Interviewer: What surface does the binder cover on this thioesterase from an unclassified Pseudomonas?

The target is: MDRNTFTPEQIIEASEALIHRRPIIVRRQVRWGDCDPAQVVYTPRFAEYAVAAAAFFFDDVFGKAFIARRADKSFGYPLRALSFEFEKSLTPHELFDMRVEVSAIRSRTFELTITGLRLDGEVAFRCLFVPICIAVDERRALPLPAEVRTALEEYMAECTTA

The starting binder is: NEEDSSFVILEIRLKKDKDDGSLELEAELAKPGGEPFSITIRFPSENRVNIEVSDADLSFEEIRELLSILLEFMERAKSRLNPEEEEEEQ

Designer: An exposed strand edge, the helices beside it and a patch around the target's Arg139. The binder pairs a strand with that edge and lays a helix alongside. Every structure and binding verdict here is computed, not measured.

Interviewer: Is changing the binder's Asp55 to Ser and Gln90 to Asn predicted to favour binding?

Designer: No, it is unfavourable. Ser55 keeps the loop's backbone hydrogen bond to the target's Arg139 but loses the packing on Ile134. Position 90 makes no lasting contact, so the shorter serine is the likelier cause.

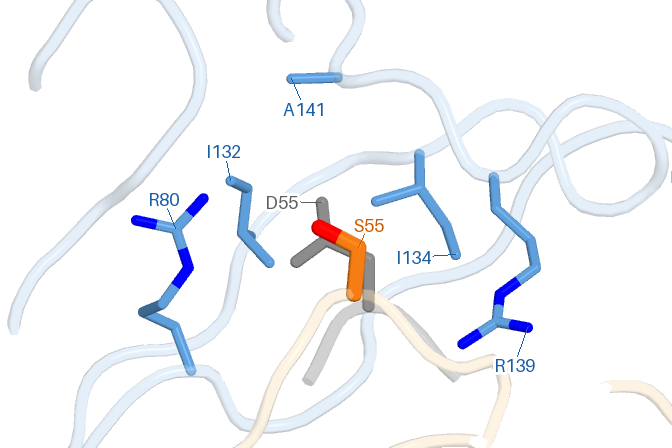
Asp55 to Ser near the target's Ile134 and Arg139, with the old side chain gray, the new one orange and target residues blue. These views use one predicted model apiece and draw its polar contacts as dashes; the description keeps to bonds found in a majority of the models.

Interviewer: Does Asp55 to Glu make the modelled binder less effective?

Designer: No, it is about equally effective. Glutamate retains both contacts and also reaches the target's Ile132, without evident benefit. The starting design stays.

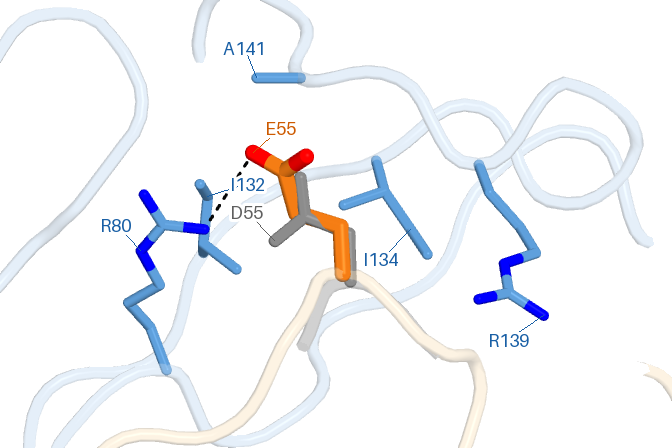
Asp55 to Glu beside the target's Ile132, Ile134 and Arg139.

Interviewer: Is predicted binding diminished with Arg48 to Lys and Val49 to Trp?

Designer: Yes, severely, and no reliable pose emerges. Arg48 originally rests on the target's Glu85, while Val49 pairs with the backbone of Phe84 and touches Phe86. Tryptophan may be too bulky for this strand pairing, though the lysine could contribute.

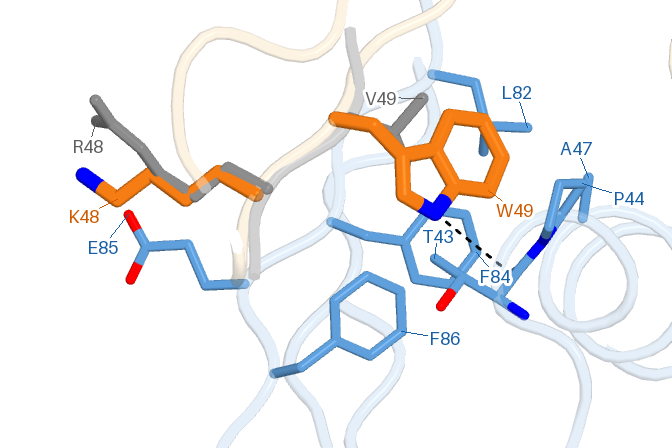
Arg48 to Lys and Val49 to Trp near the target's Phe84, Glu85 and Phe86.

Interviewer: Do Arg48 to Ala and Glu72 to Gln strengthen the modelled hold?

Designer: No, it weakens. Alanine gives up the packing on the target's Glu85, and Gln72, previously without a steady partner, only grazes the Tyr42 region. Losing a long, positive side chain beside a glutamate may outweigh new contacts elsewhere with the target's Arg70 and Glu48.

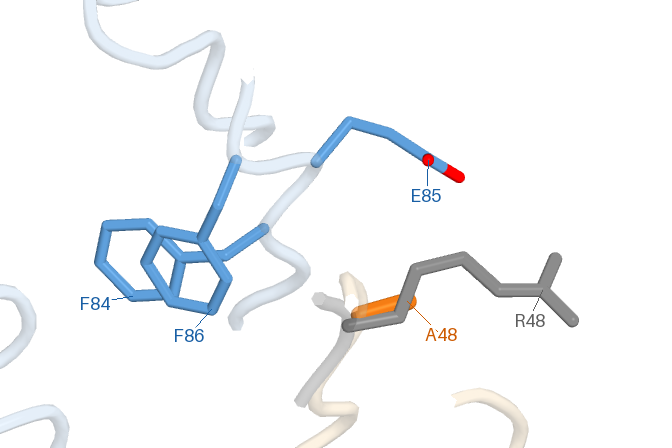
Arg48 to Ala opposite the target's Phe84, Glu85 and Phe86.

Interviewer: With Gly34 to Glu and Asn47 to Lys, is the binder predicted to be stronger?

Designer: Yes, and this becomes the best design so far. Lys47 keeps the backbone pairing with the target's Phe86 but stops packing on it, and Glu34 has no stable contact. The benefit may be indirect: the binder's Glu35 gains a backbone hydrogen bond to Arg139, Asp55 trades its own for packing there, and Asp57 forms a salt bridge with the target's Arg70.

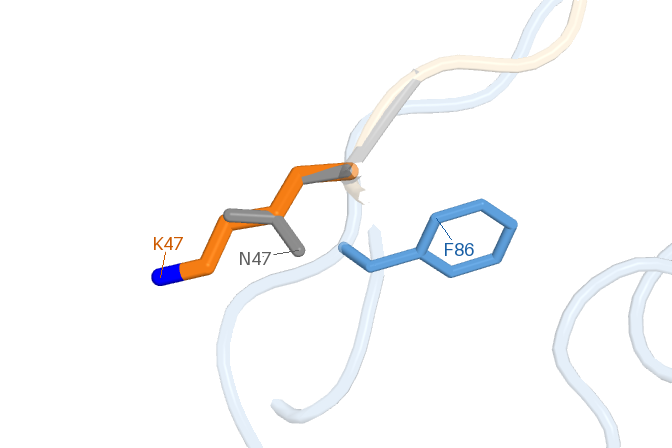
Asn47 to Lys beside the target's Phe86.

Interviewer: On that new background, is Asp55 to Pro a favourable substitution in the model?

Designer: It is neutral and is not kept. Proline loses a salt bridge to the target's Arg80 and the packing on Ile134, but still leans on Arg139. The charge appears dispensable.

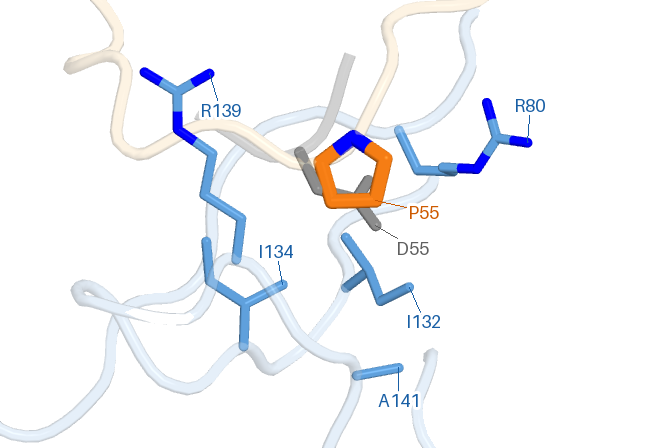
Asp55 to Pro near the target's Arg80, Ile134 and Arg139.

Interviewer: Does Asp55 to Gly reduce the binder's predicted effectiveness?

Designer: Yes, greatly. Only a backbone hydrogen bond to Arg139 is left here, and the binder's Phe60 loses touch with the target's Val51. Since proline manages without the salt bridge, absent packing or a floppier loop is the likelier problem.

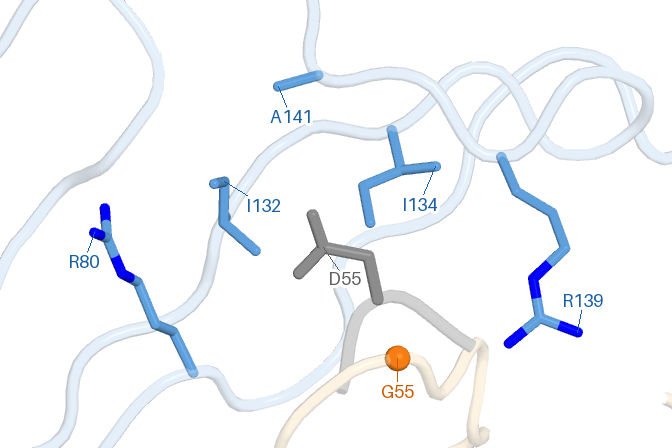
Asp55 to Gly near the target's Arg80, Ile134 and Arg139.

Interviewer: Is computed binding diminished by Val49 to Leu?

Designer: No, it is enhanced, so leucine is carried forward. The backbone pairing holds, and the side chain now packs on the target's Phe84 as well as Phe86. A little more hydrophobic reach seems to fill this aromatic corner. The binder's Arg64 also eases away from the like-charged target Arg28.

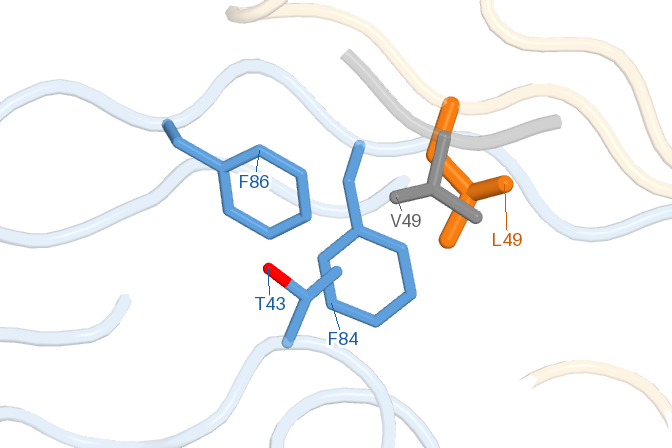
Val49 to Leu among the target's Thr43, Phe84 and Phe86.

Interviewer: Are Ile51 to Leu and Leu71 to Thr expected to tighten the hold?

Designer: Yes, and both join the best design so far. Like isoleucine, Leu51 pairs with and packs on the target's Leu82. On the binder's helix, Thr71 spreads the contact from Pro44 alone to Tyr42 and Arg45, perhaps because a small polar residue suits that partly polar patch. The binder's Arg64 gains a salt bridge to Glu16, though it nears Arg28 again. Neither substitution can take sole credit.

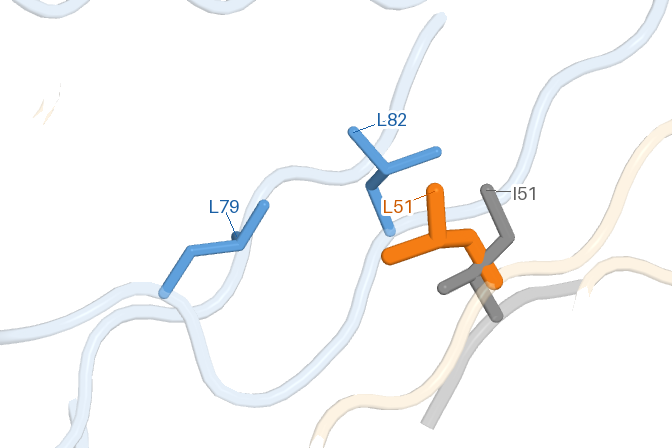
Ile51 to Leu beside the target's Leu79 and Leu82.

Interviewer: Do Lys47 to Arg and Leu67 to Thr give a stronger predicted binder than that?

Designer: No, a much weaker one. Arginine adds a hydrogen bond to the backbone of the target's Phe86, but Thr67 keeps only Glu48 and loses Ala47. The binder's Leu49 and Met74 also lose contact with Thr43 and Pro44, respectively. Shrinking this hydrophobic helix residue plausibly loosens its surroundings.

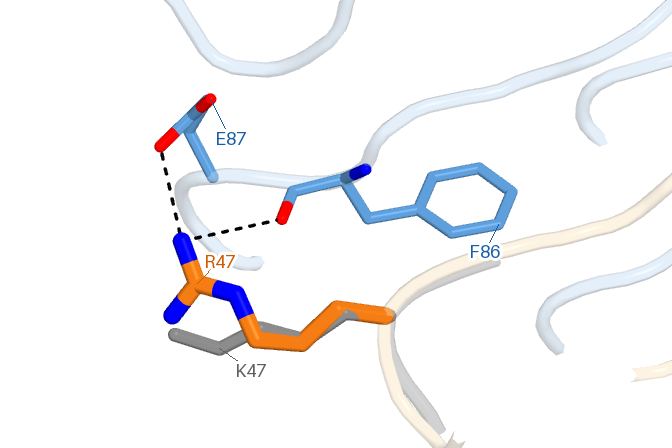
Lys47 to Arg near the target's Phe86 and Glu87.

Interviewer: Does the model favour Glu35 to Asp with Phe60 to Leu?

Designer: It is neutral, so neither is adopted. Asp35 preserves the backbone hydrogen bond to Arg139, and Leu60 meets the same target residues as phenylalanine: Val51, Ala54, Ala55, Phe58 and Phe129. This hydrophobic pocket apparently needs no aromatic ring.

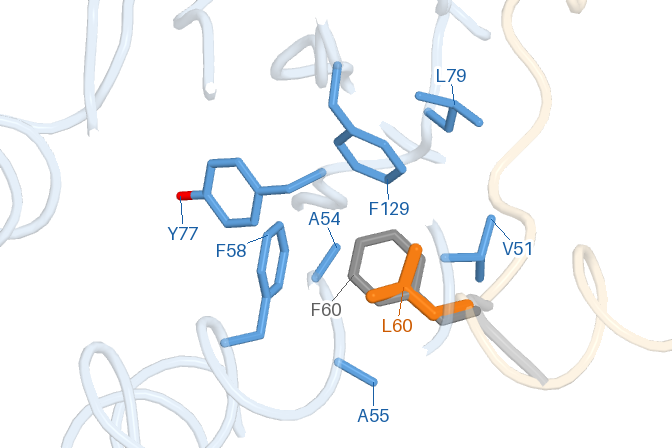
Phe60 to Leu among the target's Val51, Ala54, Ala55, Phe58 and Phe129.

Interviewer: Does Lys78 to Leu leave the modelled binder less effective?

Designer: No, it is about as effective, and lysine stays. Either side chain merely brushes the target's Tyr42, probably too lightly to matter. The binder's Arg48 stops packing on Glu85 without apparent cost.

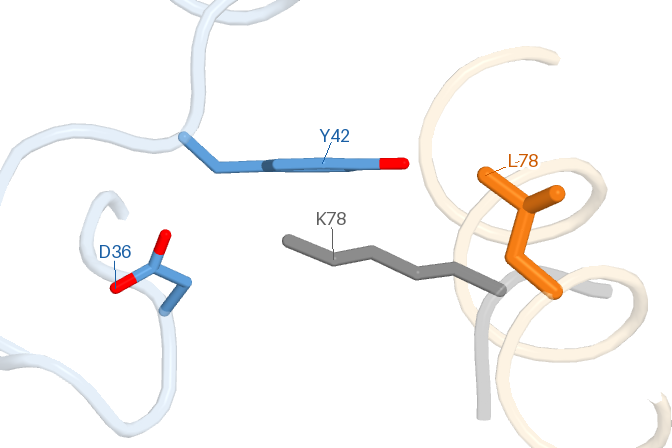
Lys78 to Leu near the target's Asp36 and Tyr42.

Interviewer: Is predicted binding diminished with Asp55 to Asn?

Designer: No, it is essentially unchanged, and aspartate remains. Asparagine loses the Arg80 salt bridge but packs on the target's Ile134 and Arg139 and hydrogen bonds to the latter's backbone. Again, packing seems to matter more than charge.

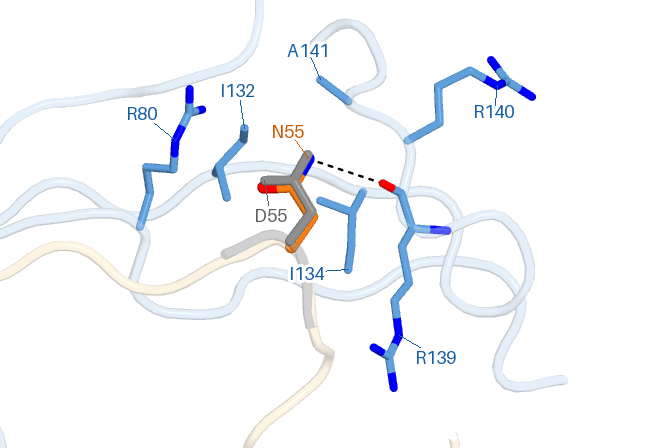
Asp55 to Asn near the target's Arg80, Ile134 and Arg139.

Interviewer: Do Phe37 to Asp and Phe43 to Tyr strengthen the computed hold?

Designer: No, it gets far weaker. Tyr43 preserves the packing on the target's Thr43 and Pro44. Asp37 turns a glancing contact with Arg139 into a salt bridge, but the binder's Glu35 and Pro36 lose their backbone hydrogen bonds to that arginine, while Asp55 gains one. A charge replacing a hydrophobic strand residue may unsettle the adjoining loop, though tyrosine could share the blame.

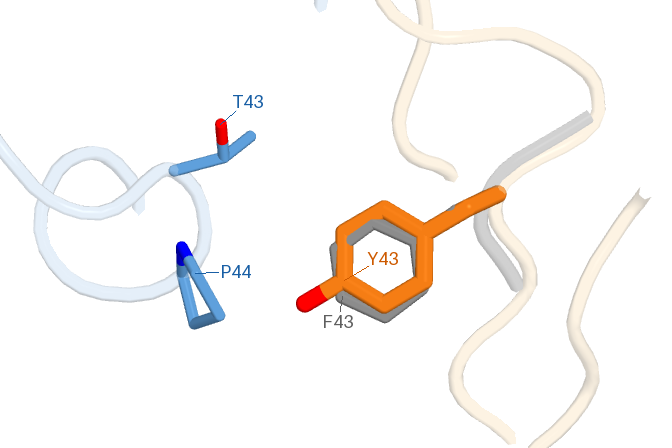
Phe43 to Tyr against the target's Thr43 and Pro44.

Interviewer: Is the Phe60 to Tyr variant predicted to bind more strongly than the best design so far?

Designer: No, it is equivalent and is not retained. Tyrosine keeps the pocket contacts, adds the target's Pro78 and Leu79, and hydrogen bonds to the backbone of Tyr77. The cost of burying a hydroxyl may offset these gains.

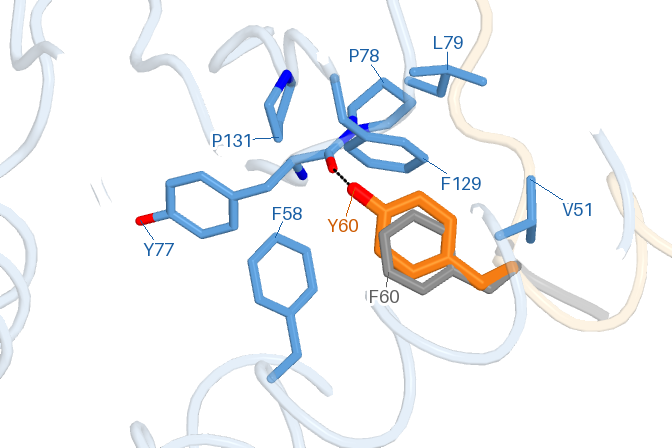
Phe60 to Tyr near the target's Phe58, Tyr77, Pro78, Leu79 and Phe129.

Interviewer: Are Asp57 to Ile and Leu67 to Tyr favourable in the prediction?

Designer: No, strongly unfavourable. Ile57 exchanges the Arg70 salt bridge and Val136 contact for the target's Pro78, Ile134 and Arg139. Tyr67 leaves Glu48 and reaches Thr43, Pro44 and Phe84. The binder shifts, and its Glu35 and Pro36 lose their hydrogen bonds to Arg139. The bulky ring, the lost charge or both may displace it.

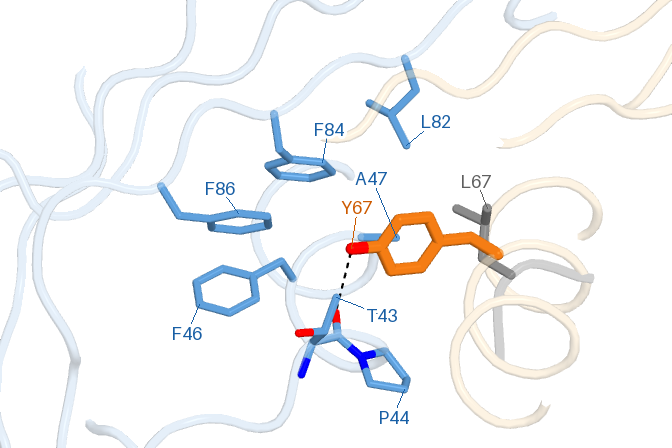
Leu67 to Tyr near the target's Thr43, Pro44, Ala47 and Phe84, with the old binder laid onto the new pose.

Interviewer: Which design comes out best overall?

Designer: The one combining Gly34 to Glu, Asn47 to Lys, Val49 to Leu, Ile51 to Leu and Leu71 to Thr. Its modelled interface is confident, and its predicted binding is far better than at the start.

Its sequence is: NEEDSSFVILEIRLKKDKDDGSLELEAELAKPGEEPFSITIRFPSEKRLNLEVSDADLSFEEIRELLSILTEFMERAKSRLNPEEEEEEQ

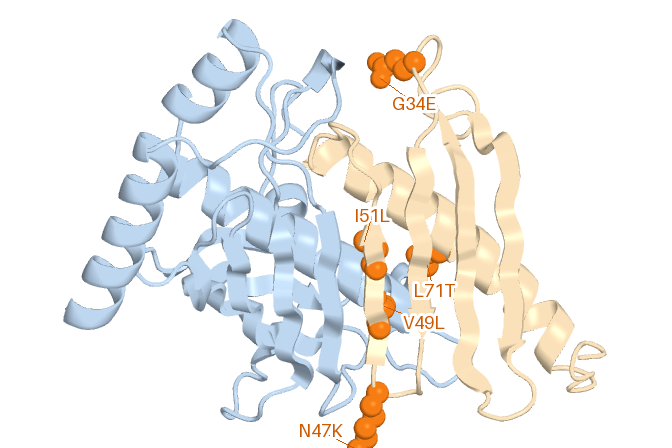
The final complex, with the target pale blue, the binder pale orange and side chains that differ from the start as orange spheres.

Interviewer: What does this target want from a binder?

Designer: The predictions favour backbone pairing from binder positions 47, 49, 51 and 53 to the target's Phe86, Phe84, Leu82 and Arg80, with leucine at 49 and a medium hydrophobic residue at 51. On the helix, they favour Phe, Leu or Tyr in the pocket at 60, leucine at 67 and, tentatively, threonine at 71. The loops do best with backbone hydrogen bonds from 35 and 36 to Arg139, an acid at 57 facing Arg70, and enough side chain at 55 to pack, charged or not.

Glycine at 55 is the clearest thing to avoid. Serine there, alanine at 48, tryptophan at 49, aspartate at 37 and threonine or tyrosine at 67 are also suspect, though each comes paired with another substitution. Extra contacts alone do not ensure stronger predicted binding, especially when they displace existing ones.